# Side-chain swaps in a minibinder against ElaA

A tyrosine in a surface loop of the bacterial protein ElaA lay against two helices of a 68-residue minibinder. All structures and binding effects described here were computed, and only experiments could confirm them.

Target sequence: MEWKIKKFDELSNRELYDIIQQRVDVFVVEQNCPYAEVDGKDIDAYHLFATEDGKIAAYTRILHPGVSFDEVSIGRVLVNMGYRGEGLGQELMKKTMEFVTKDLKEKSIRISAQEYLLEFYLSLGFEEASDVYLEDGIPHIDMLFTKGQ

Starting binder: QDLSDLSLEEARELFRRLMREVESPAEFFRRLAEDPEYYERVARAIRVIARRDPEFREKLLAWLGAAR

The two are predicted to dock like this:
Amino acid sequence: MEWKIKKFDELSNRELYDIIQQRVDVFVVEQNCPYAEVDGKDIDAYHLFATEDGKIAAYTRILHPGVSFDEVSIGRVLVNMGYRGEGLGQELMKKTMEFVTKDLKEKSIRISAQEYLLEFYLSLGFEEASDVYLEDGIPHIDMLFTKGQ
Amino acid sequence: QDLSDLSLEEARELFRRLMREVESPAEFFRRLAEDPEYYERVARAIRVIARRDPEFREKLLAWLGAAR
Repeated sequence: MEWKIKKFDELSNRELYDIIQQRVDVFVVEQNCPYAEVDGKDIDAYHLFATEDGKIAAYTRILHPGVSFDEVSIGRVLVNMGYRGEGLGQELMKKTMEFVTKDLKEKSIRISAQEYLLEFYLSLGFEEASDVYLEDGIPHIDMLFTKGQ
Repeated sequence: QDLSDLSLEEARELFRRLMREVESPAEFFRRLAEDPEYYERVARAIRVIARRDPEFREKLLAWLGAAR
């Protein structure tokens, strides 16, 4: 399994296509969340992903401070269903958090998490950072990681 | 968080029962969005199971992915 971190302009055409296909398959098709998946934030973002046998196995989008939150934010977190049970979600998040804190030298990461994933993000060292709120009818909670906790 | 304690076994049984109430993934997510009582019961069951079961947590991420 090969891990890659690329800015938008460093993605090959095939990588961009495969990433967007996975995001659409997971968030739009499977979850029936019909909001703009391609939201204009991809162009000024880091794309962290794993490939195996030419397929995207895991992916996150990393946004600079000030884009969605004052802090760095992580979104579009996914693991390809063909790779479930391999601990890939934890590895994905740990690699992403390491890149943000060590390479980008940012101290904090904020995410807008679906509330039912609370325990997953708590297990990675995130903490609750807001009250529960609705986004498209689904409860969400902000989760915050701060280096040095 | 609600301090009501379901045992792991009780939470798994509740989750199985709630999943039998829907016939497809699309219906599941629609109901999560439209039925607050269904959502609360699913979320409670998930939180109890996910606290104790790392493989369950991994399955949730793979199926449910968090997007902003």

That tyrosine, target Y116, met binder Y39, I46 and L64. Nearby, binder arginines gathered around target E119, while the binder's tail ran along target R76 and V77.

## L61->P and R68->A

This candidate was predicted to be a better binder than the start. In helix 4, proline kept leucine's contact with target F120 but left V77 and G89. In the tail, alanine gave up a salt bridge to target E135 and paired with the backbone of R76. The binder also shifted, so neither swap could be credited alone. Both were carried forward.

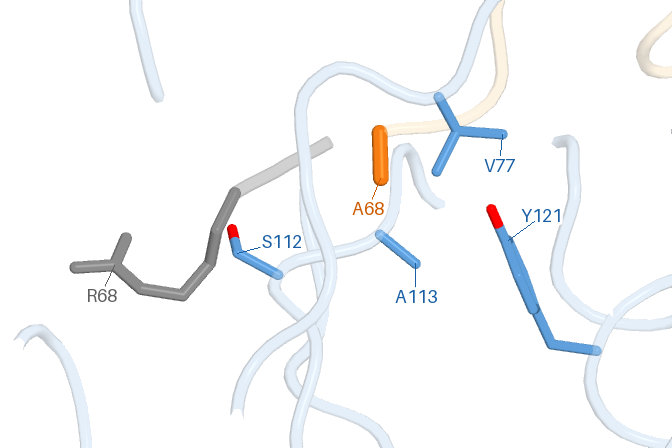
R68->A near target V77, S112 and Y121, with the old binder laid onto the new pose (old side chain gray, new orange, target residues blue). Only one of the repeated predictions is pictured each time, with dashes for its possible hydrogen bonds; the text follows the consensus of the predictions, so the two can differ.

## F29->L and A33->E

In the predictions, this pair appeared to compromise binding severely. In helix 2, F29 had rested on target E30 and Q31, and A33 on target G137 and I138. No reliable pose emerged, but leucine may have covered too little surface, or glutamate crowded a close fit.

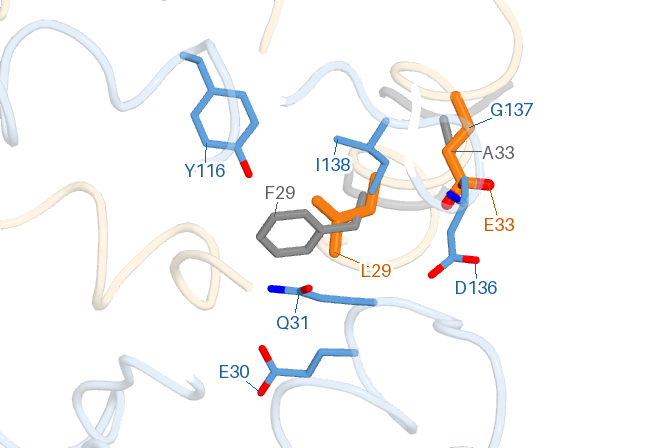
F29->L and A33->E with target E30, Q31, G137 and I138.

## L60->F and A62->S

With these helix 4 swaps, predicted affinity worsened. Position 60 moved from target L117 to Y116, and serine only grazed target V79, where alanine had nestled. Binder R47 also lost its salt bridge to target E119, suggesting a disturbance that reached helix 3.

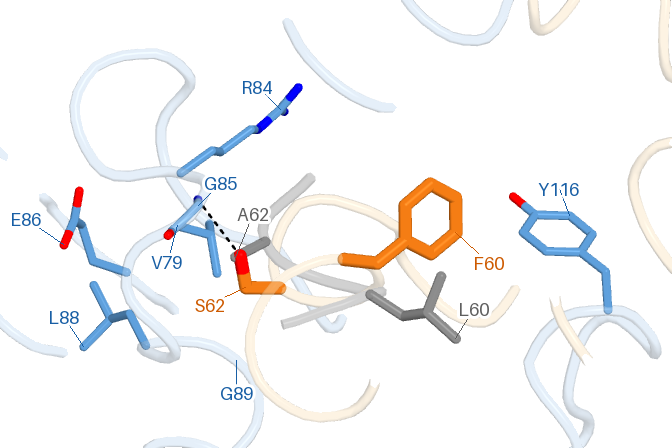
A62->S and L60->F with target V79, R84 and Y116.

## R47->L and E58->G

Modelling these swaps suggested far poorer binding, with no dependable pose. R47 in helix 3 had formed a salt bridge with target E119, which leucine could not replace. E58 had leaned on target Q90, and glycine there may also have loosened helix 4.

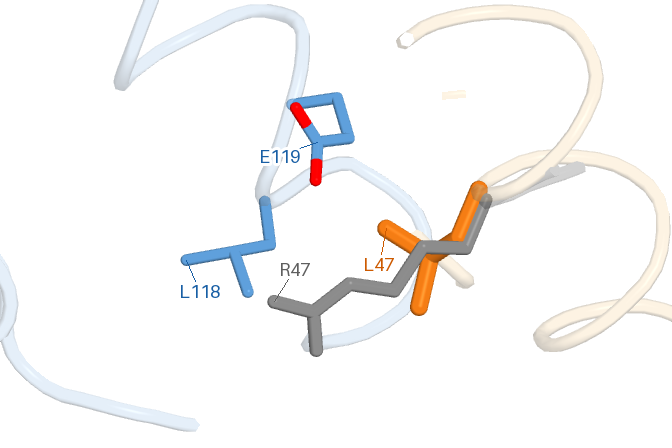
R47->L, laid onto the earlier pose, beside target L118 and E119.

## A50->S, A62->K, A66->L and A68->G

The complex bearing these swaps was expected to be far looser than with the best design so far. The alanines had met target E119, V79, F27 and the R76 backbone, respectively. The candidate could not be placed with confidence, leaving the cause unresolved.

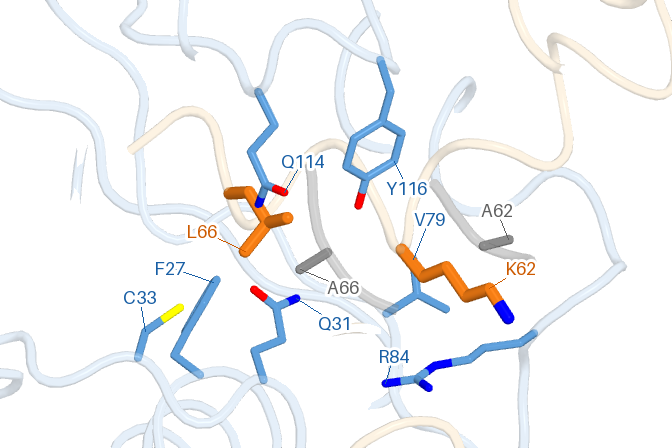
A66->L and A62->K, laid onto the earlier pose, near target F27, V79 and R84.

## P25->N, A62->D, W63->E and A66->L

Carrying these swaps, the binder formed a far stronger predicted interaction. Where A62 had simply touched target V79, aspartate hydrogen-bonded to the target backbone from E86 to G89. Backbone NH groups at the start of a helix often cradle a carboxylate, a plausible source of the gain.

Binder N25 added a hydrogen bond to target E30, and position 66 moved from target F27 to V77 and L78. Position 63 stayed at the fringe, near target G85. No swap was isolated, and all four were carried forward.

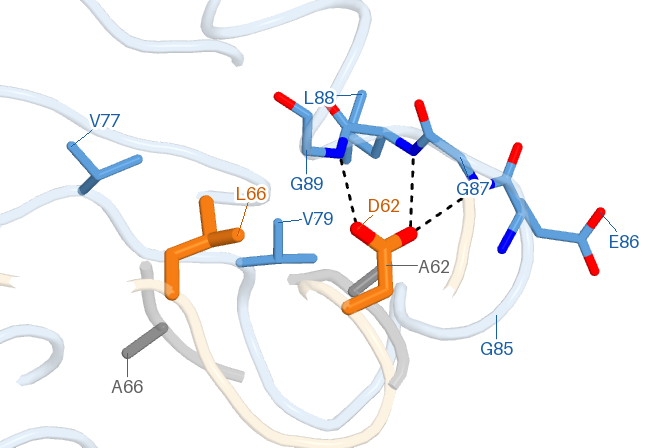
A62->D and A66->L with target V77, V79 and G85 through G89.

## N25->P, A26->V, E58->P and A68->R

This candidate was predicted to be a far worse binder than the best design so far. Binder P25 lost the hydrogen bond to target E30, and position 26 moved from E30 to target N32. Binder P58 still touched target Q90 but may have strained helix 4. New contacts from binder R68 to target F27 and C33 did not compensate.

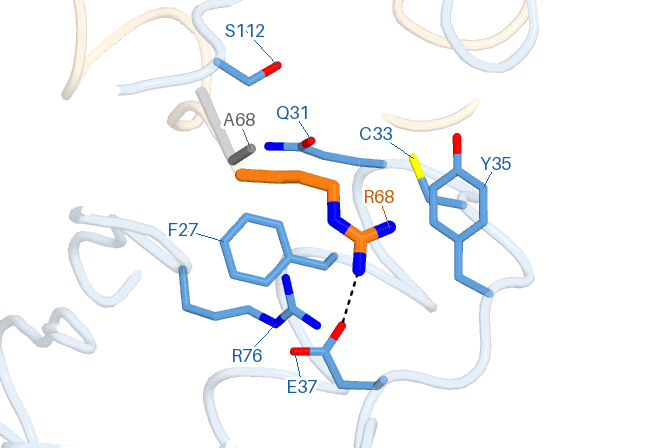
A68->R among target F27, Q31, C33 and R76.

## I46->M and R57->Y

By computation, these swaps appeared to impair binding greatly. I46 in helix 3 had pressed against target Y116, and R57 in helix 4 had spanned target E119, F120 and S123. No trustworthy pose resulted, though losing a positive charge beside E119 may have contributed.

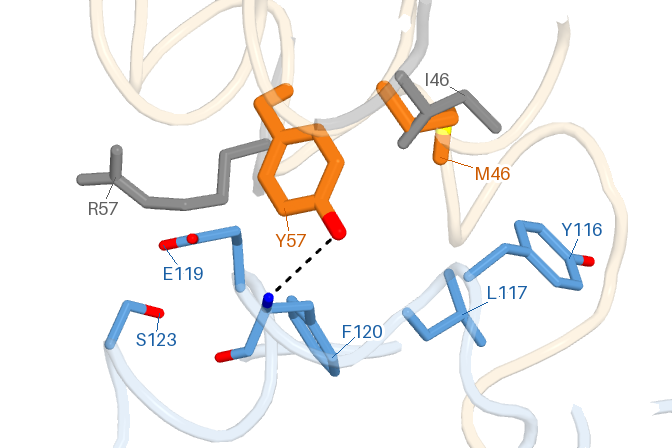
R57->Y and I46->M with target Y116, E119, F120 and S123.

## N25->K and L60->Y

Predicted affinity fell sharply with this pair, and the pose became uncertain. Binder N25 had hydrogen-bonded to target E30, and binder L60 had rested on target L117. Lysine might have suited the acidic E30, but any such benefit was apparently outweighed.

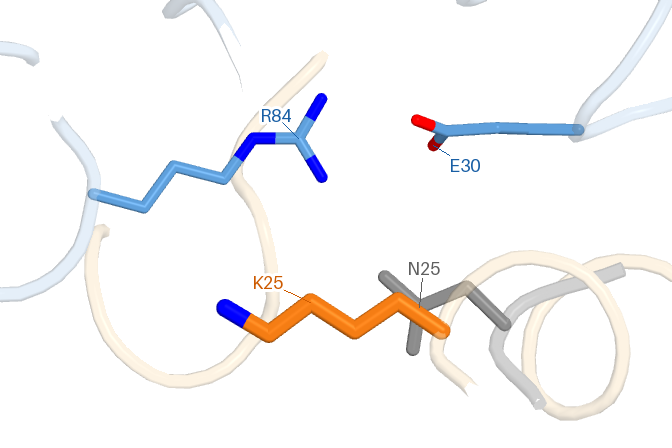
N25->K near target E30 and R84.

## L32->Y, A33->G, D62->A and G65->R

Modelling this set suggested much poorer binding and gave no settled pose. Binder L32 and A33 had covered target I138, while binder G65 had skimmed target Y116 and L117. Alanine removed the carboxylate that bonded to target E86 through G89, a plausible cost, though arginine may also have lacked room.

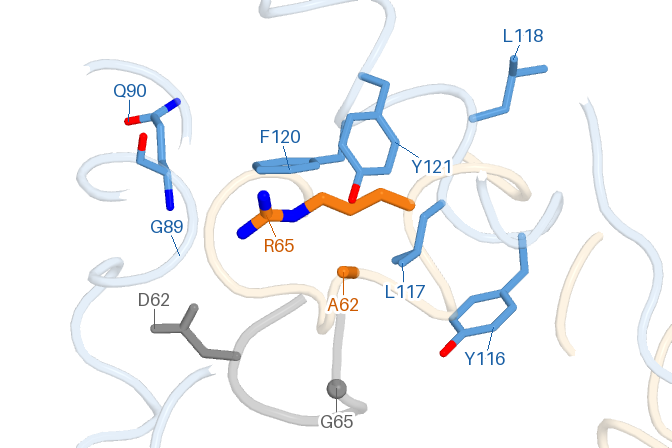
D62->A and G65->R, laid onto the earlier pose, near target G89, Y116 and L117.

## Y39->W and L64->F

The modelled complex with these larger side chains was likely far looser. In helix 3, tryptophan still touched target P139 but lost tyrosine's hydrogen bonds to target E115 and the Y116 backbone. Binder F64 stayed against Y116, its backbone bond switching to target Q31. Added bulk seemed a poor substitute for polar fit.

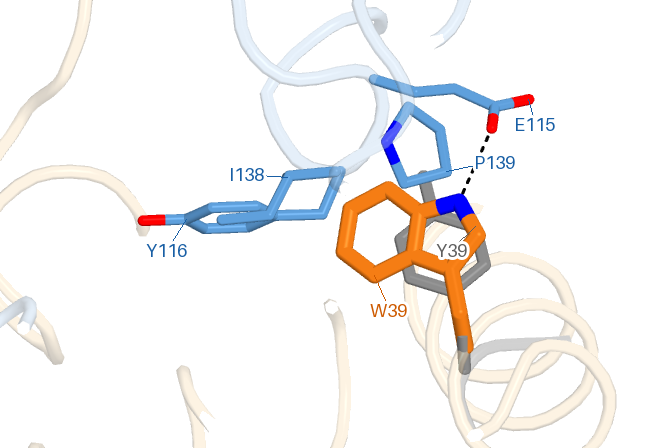
Y39->W beside target E115, Y116 and P139.

## A26->N, R57->E, L60->Y and D62->W

With these swaps, the binder made a far weaker predicted interaction, in a shifted pose. Tryptophan lost aspartate's backbone bonds, and binder Y60 found no steady partner in place of target L117. Position 57 left target E119 for G87 and Q90, perhaps through charge repulsion. A new bond from binder N26 to the target V29 backbone did not offset this.

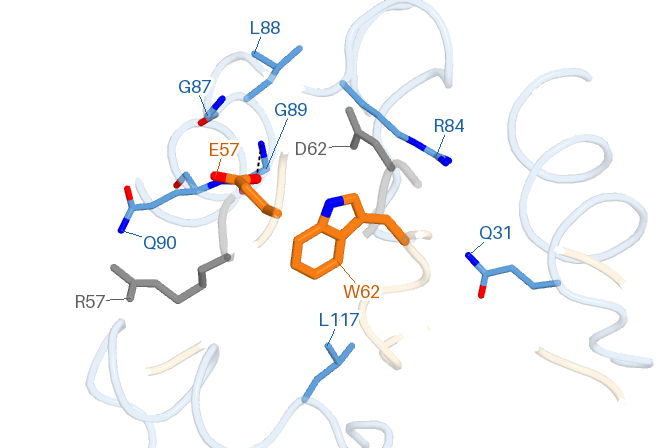
D62->W and R57->E near target R84, G87 and Q90, with the old binder laid onto the new pose.

## L66->G and A67->Q

This candidate was predicted to bind about as well as the best design so far, and was not kept. Glycine gave up leucine's packing against target V77 and L78, while position 67 stayed on target Q114. The leucine therefore seemed dispensable, unless glutamine masked its loss.

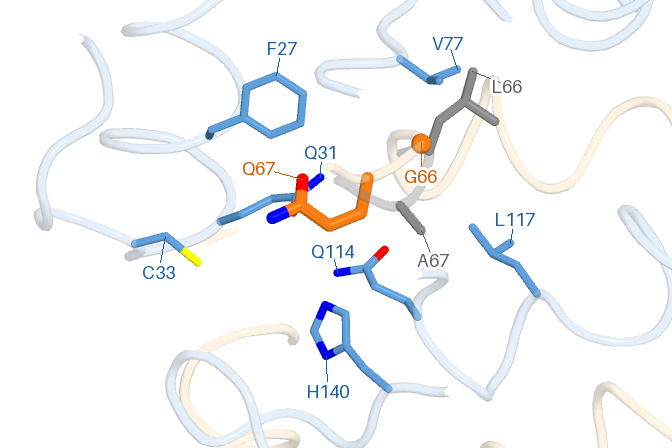
A67->Q and L66->G with target F27, V77 and Q114.

## L66->A and A68->R

In the predictions, these tail swaps appeared to boost binding. Binder A66 left target L78 but paired with the V77 backbone. Arginine kept the backbone bond to target R76, lay against target F27 and C33, hydrogen-bonded to Q31 and formed a salt bridge with D136. The smaller neighbour may have let it settle more fully than it had alongside L66. Both swaps were carried forward.

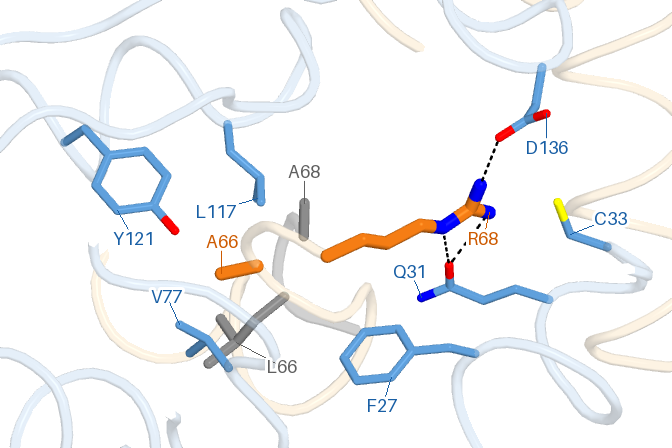
A68->R and L66->A with target F27, Q31, V77 and D136.

## D62->H and R68->L

Predicted affinity worsened greatly with this pair, and no credible pose remained. Histidine removed the negative charge facing target G85 through G89, and leucine the positive charge facing target D136. Either loss could have been responsible.

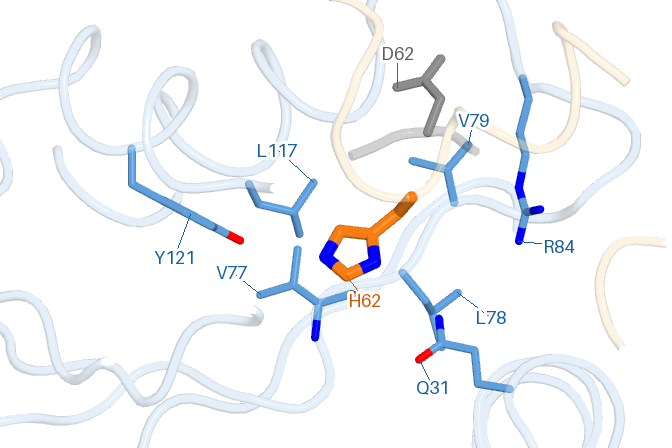
D62->H near target V77, V79 and R84.

## Y39->L and A50->H

Modelling these helix 3 swaps pointed to far poorer binding, without a reliable placement. Leucine lacked the ring and hydroxyl of Y39, which had engaged target E115, Y116 and P139. Histidine may have been too large where alanine had met target E119.

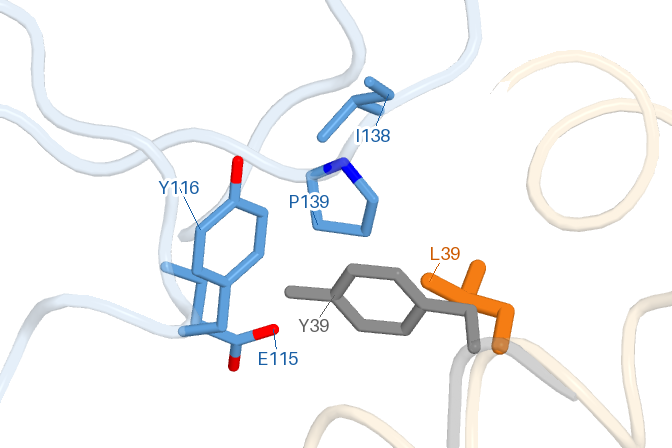
Y39->L, laid onto the earlier pose, beside target E115, Y116 and P139.

## R57->M and R68->V

The complex lacking these arginines was expected to be much looser. Methionine kept target E119 and F120 but lost S123. Valine found new neighbours, including target V77, I111 and Y121, but gave up the bonds to target Q31, R76 and D136. Hydrophobic contact apparently could not replace the polar interactions.

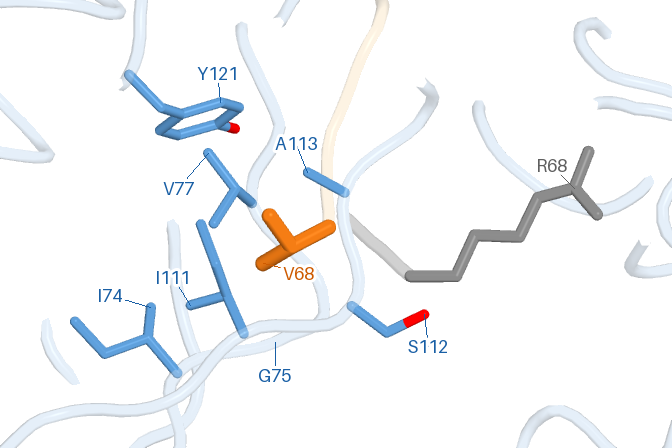
R68->V among target G75, V77, I111 and Y121.

## R51->E and K59->N

Carrying these swaps, the binder formed a far weaker computed interaction. In helix 3, glutamate turned a salt bridge with target E119 into a meeting of like charges, the likeliest cost. Position 59 traded a backbone partner, target G85, for E86 and G87, while binder D62 lost its bond to E86.

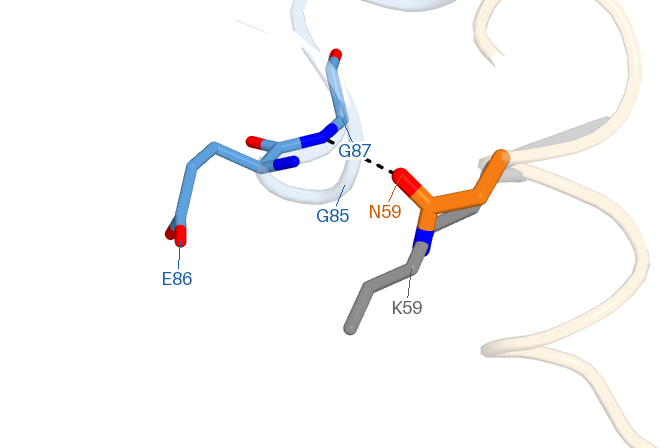
K59->N beside target G85, E86 and G87.

## A67->Q and R68->Y

This candidate was predicted to be a worse binder than the best design so far. Glutamine touched target F27 but lost alanine's backbone bonds to target R76, V77 and Q114. Tyrosine hydrogen-bonded to target S68 and gave up the salt bridge to target D136. The tail seemed to have slipped from its seat.

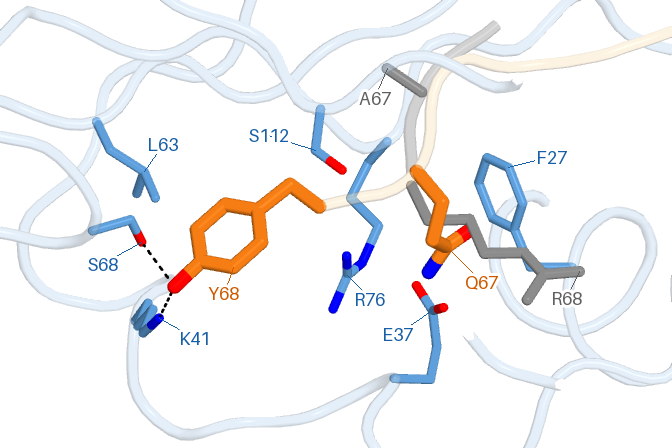
R68->Y and A67->Q with target F27, S68, R76 and S112.

## The best design and what ElaA wants

The best design overall came from L66->A and A68->R, which restored the original tail. It differed from the start by P25->N, L61->P, A62->D and W63->E, and was predicted to bind far better, with a confidently modelled interface.

Final binder: QDLSDLSLEEARELFRRLMREVESNAEFFRRLAEDPEYYERVARAIRVIARRDPEFREKLPDELGAAR

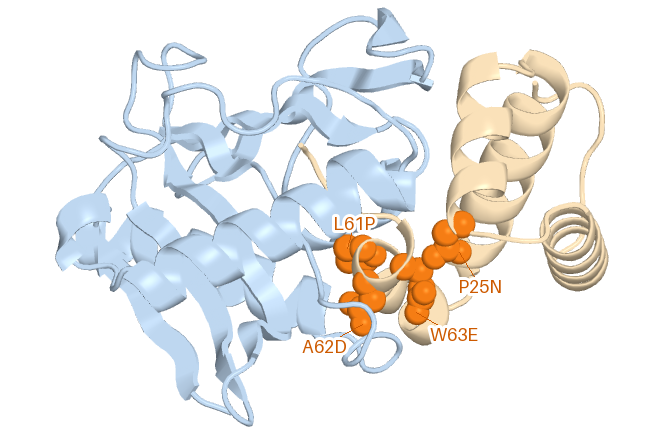
The final complex, with the target pale blue, the binder pale orange and side chains that differ from the start as orange spheres.

Because swaps always came in groups, preferences at single positions remained inferences. The predictions favored aspartate at binder position 62, facing the target backbone from G85 to G89, and arginines at 47, 51 and 57 around target E119. Around target Y116 they favored tyrosine at 39, supported by aliphatic side chains at 32, 46 and 64. Asparagine at 25 suited target E30, leucine at 60 suited L117, and proline at 61 fitted against F120. In the tail, they favored alanines at 66 and 67 pairing with the target backbone, followed by arginine reaching target D136.

The predictions disfavored candidates that put an acid beside target E119, removed the carboxylate at 62, replaced the tyrosine at 39 or placed aromatic rings at 60 or 64. Matched charges and hydrogen bonds appeared to matter more than added bulk.